# Mutating a nanobody against a DUF3293 domain-containing protein

## The starting design

The starting design is a nanobody that sits against two helical stretches, and their adjoining loops, on a DUF3293 domain-containing protein from Roseobacteraceae. All structures and binding effects here are computed, not measured, and may be mistaken.

Target sequence: MDPSDVSSEKVAAYEATHYQVGSGTDAFVMRVGKFSANLNALFERNEKDCAIFITAFNPLGETQGIEANEEAQSRLYEQLCAITEVVIEGVGADPTGAWPPEASYLALGVDQKMAEHLGRSFRQDVVLWAGADAVPRLLFLR

Starting binder: DVQLQESGGGLVQAGGSLRLSCAASGSTLSEIVAGWWRQAPGKEREFVARIFLGEIIKLADSVKGRFTISIDSAENTLALQMNRLKPEDTAVYYCFAVDGDVYWGQGTQVTVSS

Modelled complex:
Amino acid sequence: MDPSDVSSEKVAAYEATHYQVGSGTDAFVMRVGKFSANLNALFERNEKDCAIFITAFNPLGETQGIEANEEAQSRLYEQLCAITEVVIEGVGADPTGAWPPEASYLALGVDQKMAEHLGRSFRQDVVLWAGADAVPRLLFLR
Amino acid sequence: DVQLQESGGGLVQAGGSLRLSCAASGSTLSEIVAGWWRQAPGKEREFVARIFLGEIIKLADSVKGRFTISIDSAENTLALQMNRLKPEDTAVYYCFAVDGDVYWGQGTQVTVSS
């Protein structure tokens, strides 16, 4: 019996993932359990103390069509923009290429309970969340 | 289908108070996130406040200590109590709710005279 419905293999994949935020020269990468100086700077600039990194792609970890993923991602974006003023495009990427990159969003000012609600609403197995310490961690939803 | 209807806007002198209401149908506000954004002429929309599950509250820094957000579950209405109003609070206030999609009200004008 695992601590969630997510397999140990999937947990290891999430922990290995590069959580890329933004694009161009201001882009940065977060890792599970690692302090992110760039995330901390983003918190300070925007006077926020927490963030969610979330995708609407492939609910329940199951591949679905491009149109379904794009529609879900659009609904996610609209919801994030309604609940906070700071939403930044991101990508969850496996540095070895074992997993396809997933378009994502970083949204600041989303407390942990709201982050869990959003993740469950979009049927995600996990979301990444960071509090004031700017150390991202996995929130297991199943 | 979710419908949202704002009321309670108007003209008030600086230092005064107003209470905005947002009546909802097609959704239960105490079970979702709902809140307020505002837009002053020529400016981008600005977050004001939200409440989640009727109890988890976030307020914009510019309104903390002056504004209070709440839900009346019996009437299924969202309220924004606005105290110690300043001219910079002048805007159209829009309520929103998230229930599968984002729904917006039509907006209600608040004007704070100096």

Numbering runs sequentially along each chain, not by an antibody scheme. The binder's CDR3 lies along target Glu78, Gln79 and Ala82, while its framework residues Trp37 and Phe47 cover the stretch from Ala82 to Glu85. Its CDR1 and CDR2 reach target Ile83 and the region from Gly109 to His117. Each round mutates the best binder so far, called the template, and is judged against it.

## Round 1: arginine 50 to lysine

Binder Arg50, in CDR2, forms a salt bridge with target Asp111, hydrogen-bonds to the backbones of Ile83 and Gly109, and rests against Ile83. With lysine in its place, the binder is predicted to hold the target more loosely. Lys50 bonds only to the backbone of target Ala82, and the pose shifts. Charge alone seems insufficient: arginine's longer, forked side chain can join several partners at once.

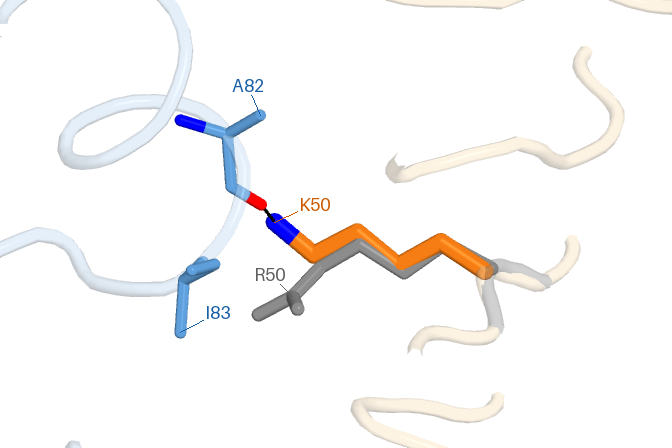
Arginine 50 to lysine near target Ala82 and Ile83, with the old binder laid onto the new pose (old side chain gray, new orange, target residues blue). Throughout, dashed lines are the polar contacts of just the one model drawn; the text follows the consensus of the predictions, so the two can differ.

## Round 2: valine 98 to leucine

Binder Val98, in CDR3, touches target Gln79. When leucine is put here, predicted affinity falls. Leu98 also reaches target Ile83, but binder Val33 loses that residue and Arg50 loses its salt bridge. The extra bulk may disturb its neighbours.

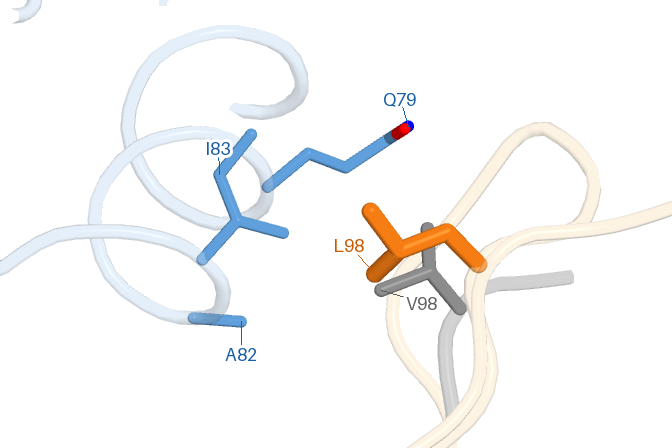
Valine 98 to leucine, with target Gln79, Ala82 and Ile83.

## Round 3: isoleucine 56 to leucine and lysine 58 to glutamine

In the binder's CDR2, Ile56 lies against target Lys113, while Lys58 only grazes Asp49, Gly109 and Asp111. Predicted affinity after these mutations stands far below the template's. No reliable pose emerges, and neither mutation can be singled out.

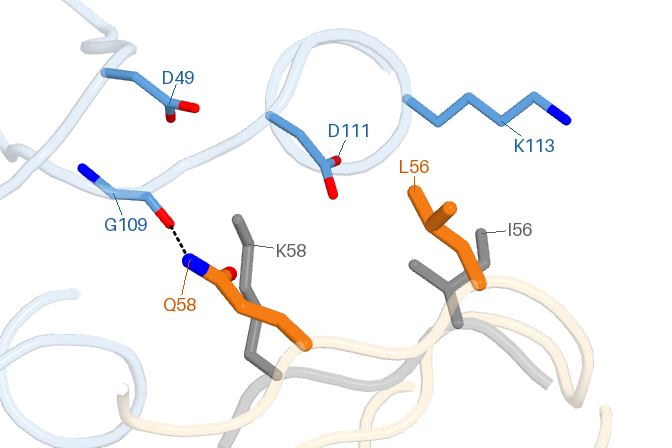
Isoleucine 56 to leucine and lysine 58 to glutamine, with target Asp49, Gly109, Asp111 and Lys113.

## Round 4: arginine 50 to glycine and phenylalanine 96 to asparagine

Binder Arg50 links target Ile83, Gly109 and Asp111, and Phe96 in CDR3 covers target Ala82. The net result is much poorer predicted binding, with no dependable pose. Losing the polar network, the hydrophobic cover or both could be responsible.

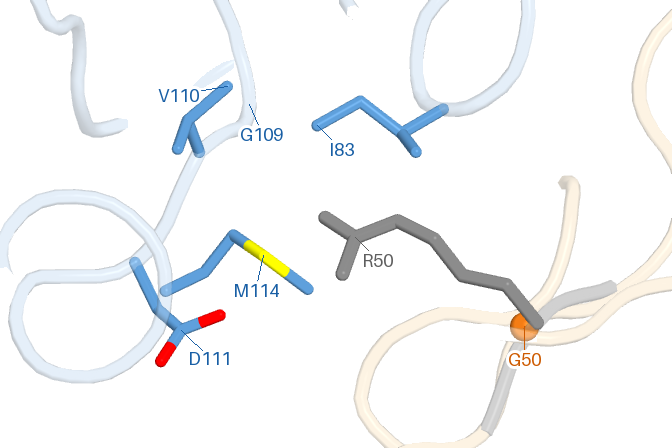
Arginine 50 to glycine, laid onto the earlier pose, with target Ile83, Gly109, Asp111 and Met114.

## Round 5: isoleucine 56 to aspartate

Binder Ile56 contacts target Lys113. In this model, aspartate appears to leave the binder better at binding the target, and the variant becomes the template. The contacts do not explain the gain: Asp56 sits near the like charge of target Asp111, and binder Arg50 loses its salt bridge while gaining contact with target Met114. Attraction to the nearby Lys113 is only a possibility.

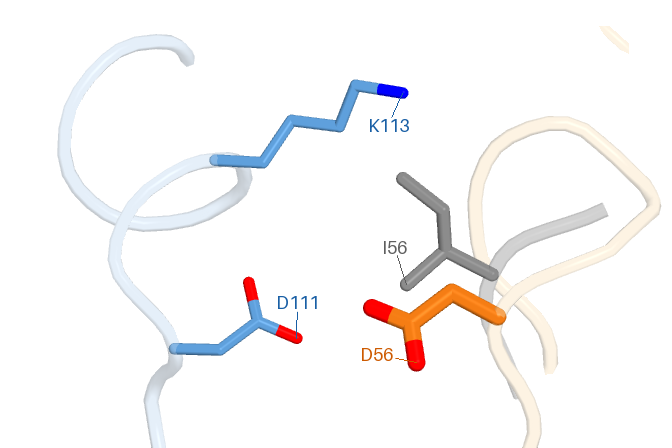
Isoleucine 56 to aspartate, with target Asp111 and Lys113.

## Round 6: leucine 53 to glycine and aspartate 56 to leucine

Binder Leu53, in CDR2, leans on target Lys113, and Asp56 lies near target Asp111. Once both mutations are made, the binder is expected to bind far more loosely. The model cannot place it with confidence. Glycine may loosen the loop, but leucine at 56 also featured in round 3, so the cause is unresolved.

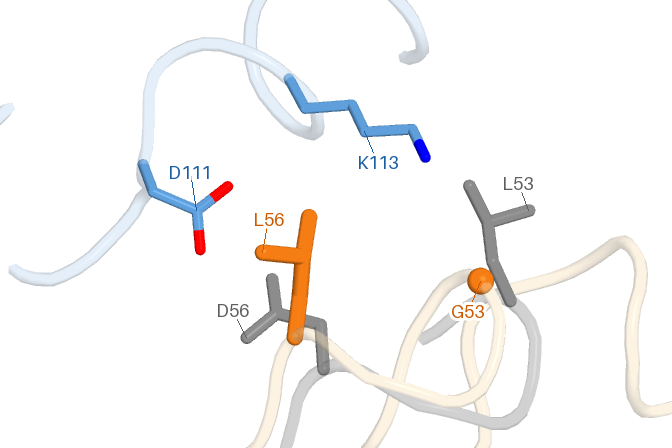
Leucine 53 to glycine and aspartate 56 to leucine, with target Asp111 and Lys113.

## Round 7: leucine 53 to tryptophan

Here binder Leu53, beside target Lys113, is mutated alone. When tryptophan is introduced, predicted affinity falls sharply. Trp53 still touches Lys113, so the contacts offer no explanation, though the large ring may fit poorly.

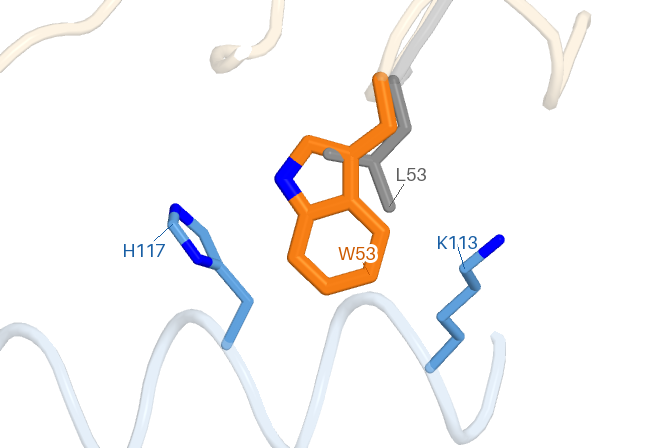
Leucine 53 to tryptophan, with target Lys113 and His117.

## Round 8: valine 98 to histidine

Binder Val98 rests against target Gln79. Computed affinity with histidine stands well below the template's, and the pose is uncertain. As with leucine, the side chain may be too large for the space.

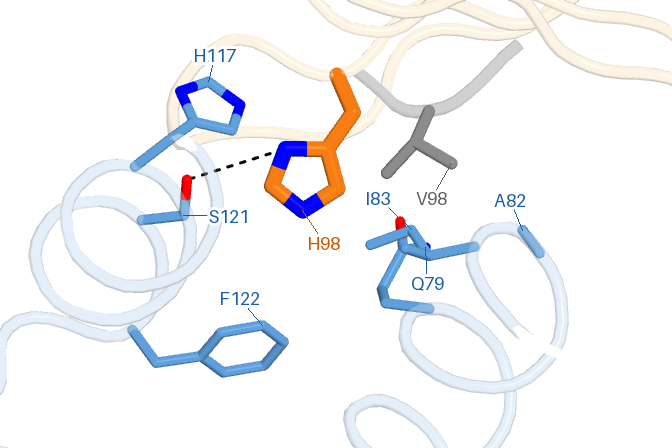
Valine 98 to histidine, with target residues including Gln79, Ala82, Ile83 and His117.

## Round 9: lysine 58 to asparagine

Binder Lys58 has no steady target contact in this template. The upshot of asparagine is essentially unaffected predicted binding, and lysine is retained. Asn58 merely brushes target Gly109, suggesting a peripheral position whose charge is dispensable.

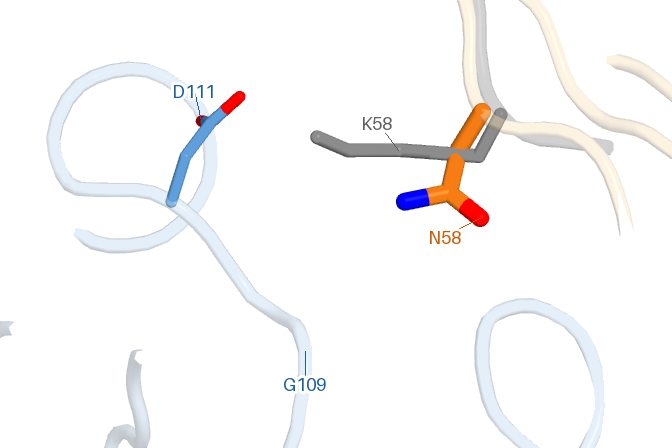
Lysine 58 to asparagine, with target Gly109 and Asp111.

## Round 10: phenylalanine 52 to leucine

Binder Phe52, in CDR2, sits against target Lys113, Met114 and His117. In this model, leucine appears to improve binding, and it is carried forward. Leu52 keeps the same partners. Binder Arg50 regains its salt bridge to target Asp111, and Phe47 gains contact with target Ile83 and a backbone hydrogen bond to Glu85, although Val33 and Arg50 let go of Ile83. The smaller side chain may allow the binder to settle more comfortably.

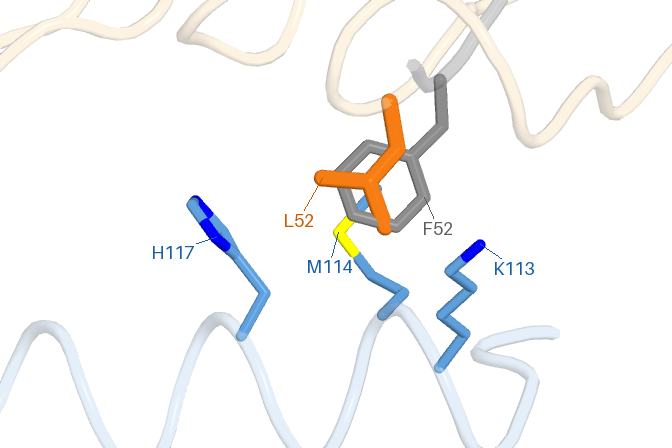
Phenylalanine 52 to leucine, with target Lys113, Met114 and His117.

## Round 11: leucine 52 to tyrosine

Binder Leu52 occupies the patch formed by target Lys113, Met114 and His117. With tyrosine substituted, the binder is predicted to bind much more loosely, and it finds no convincing pose. Since phenylalanine was accommodated, the added hydroxyl may be too long or too polar for the site.

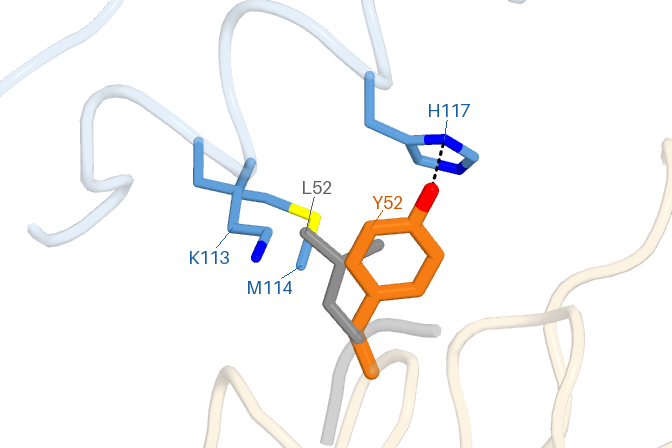
Leucine 52 to tyrosine, with target Lys113, Met114 and His117.

## Round 12: phenylalanine 96 to glutamine and valine 102 to threonine

In CDR3, binder Phe96 covers target Ala82 and Ile83, while Val102 meets Glu78, Gln79 and Ala82. When both are replaced, expected affinity drops steeply and no trustworthy pose remains. Both mutations add polarity around Ala82, probably weakening hydrophobic burial, but their effects cannot be separated.

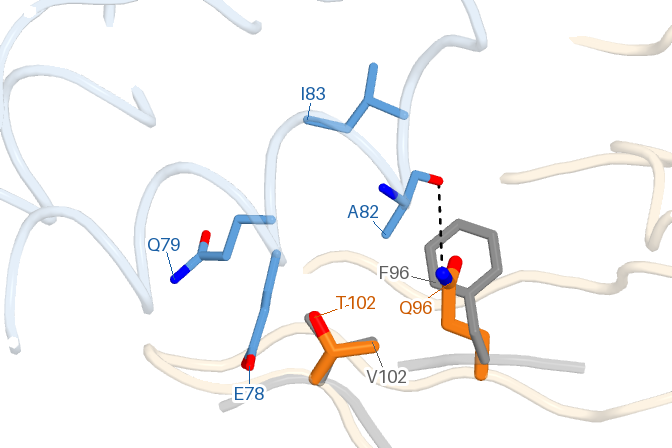
Phenylalanine 96 to glutamine and valine 102 to threonine, with target Glu78, Gln79, Ala82 and Ile83.

## Round 13: valine 98 to tyrosine

Binder Val98 still adjoins target Gln79. Predicted affinity with tyrosine lies far beneath the template's, without a settled pose. Leucine, histidine and tyrosine are all larger than valine, which suggests that room here is limited.

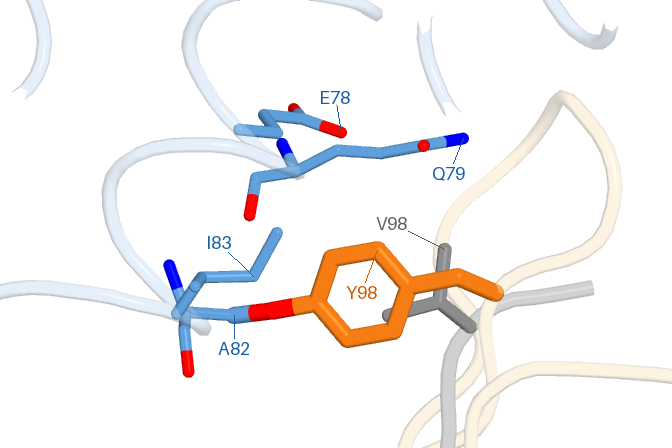
Valine 98 to tyrosine, with target Glu78, Gln79, Ala82 and Ile83.

## Round 14: arginine 50 to aspartate

Binder Arg50 now pairs with target Asp111 and touches Met114. The outcome with aspartate is much poorer computed binding, and no reliable pose. This short, acidic side chain would lack arginine's reach and probably repel Asp111.

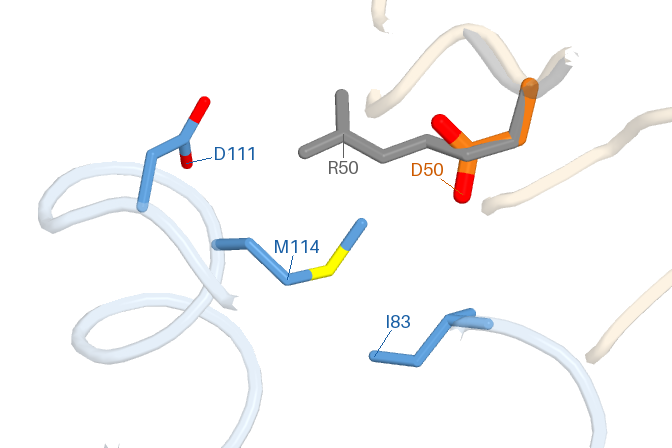
Arginine 50 to aspartate, laid onto the earlier pose, with target Ile83, Asp111 and Met114.

## Round 15: valine 33 to alanine

Binder Val33, in CDR1, lies against target Met114. In this model, alanine appears to leave the binder far worse at binding. Ala33 scarcely reaches Met114, so removing two methyl groups probably opens a gap in the hydrophobic contact.

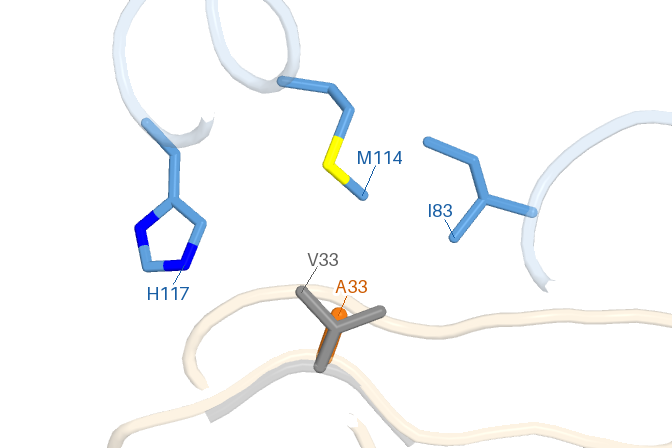
Valine 33 to alanine, with target Ile83, Met114 and His117.

## Round 16: lysine 58 to threonine and glycine 100 to tyrosine

Binder Lys58 now touches target Gly109, and Gly100 in CDR3 makes a backbone hydrogen bond to target Gln79. With both mutations in place, the binder is predicted to bind more tightly, and the pair enters the template. Tyr100 keeps that bond, adds a backbone bond to target Arg75 and lies against it, whereas Thr58 only skims Asp111. Binder Arg50 recovers its bonds to the backbones of target Ile83 and Gly109, while Phe96 loses Ile83. An aromatic ring suits an arginine neighbour, but neither mutation is tested alone, so the credit belongs to the pair.

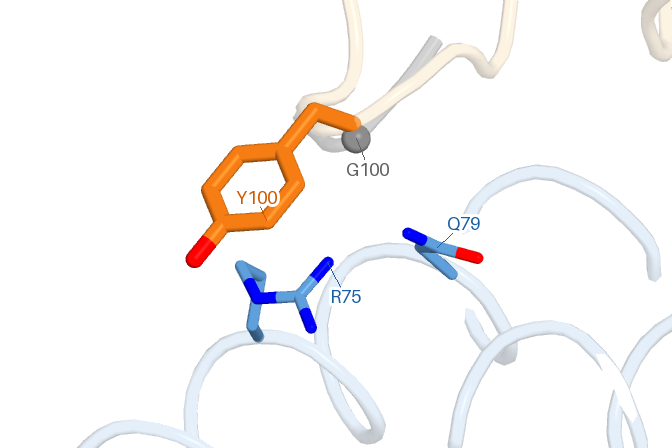
Glycine 100 to tyrosine, with target Arg75 and Gln79.

## Round 17: leucine 52 to isoleucine

Binder Leu52 remains against target Lys113, Met114 and His117. When isoleucine takes its place, predicted affinity falls heavily and the pose becomes uncertain. The two are isomers, so shape is the likely cause: isoleucine branches next to the backbone, whereas leucine and phenylalanine branch farther out.

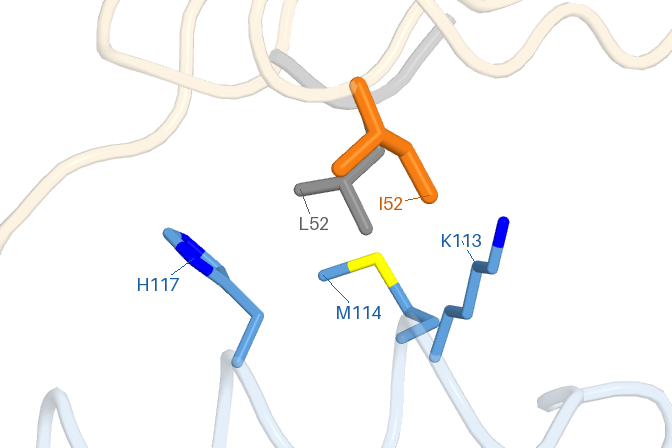
Leucine 52 to isoleucine, with target Lys113, Met114 and His117.

## The resulting design and what the target favors

The best design is that of round 16, carrying Leu52, Asp56, Thr58 and Tyr100. It is predicted to bind far better than the start, with a confidently modelled interface.

Final binder: DVQLQESGGGLVQAGGSLRLSCAASGSTLSEIVAGWWRQAPGKEREFVARILLGEDITLADSVKGRFTISIDSAENTLALQMNRLKPEDTAVYYCFAVDYDVYWGQGTQVTVSS

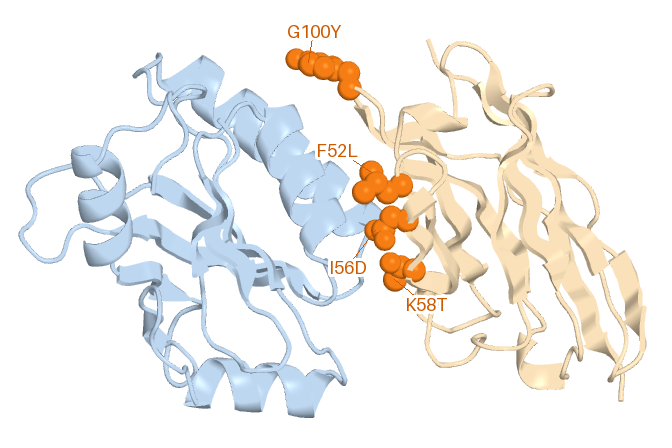
The final complex, with the target pale blue, the binder pale orange and the side chains that differ from the start as orange spheres.

The predictions favor arginine at binder position 50, linking target Asp111 to the backbones of Ile83 and Gly109. Around target Met114 they favor closely fitted hydrophobic side chains: valine at binder position 33 and leucine at 52. Target Gln79 and Ala82 suit a compact valine at binder position 98 and, on evidence from paired mutations only, nonpolar Phe96 and Val102. The binder's framework residues Trp37, Phe47 and Trp104 complete this face but are untested.

Toward the edges, the models prefer leucine at binder position 53 and aspartate at 56, both beside target Lys113. They also favor Tyr100 against target Arg75, in company with Thr58. They argue against replacing binder Arg50, shrinking Val33, enlarging Val98, or placing tryptophan at 53 or tyrosine or isoleucine at 52.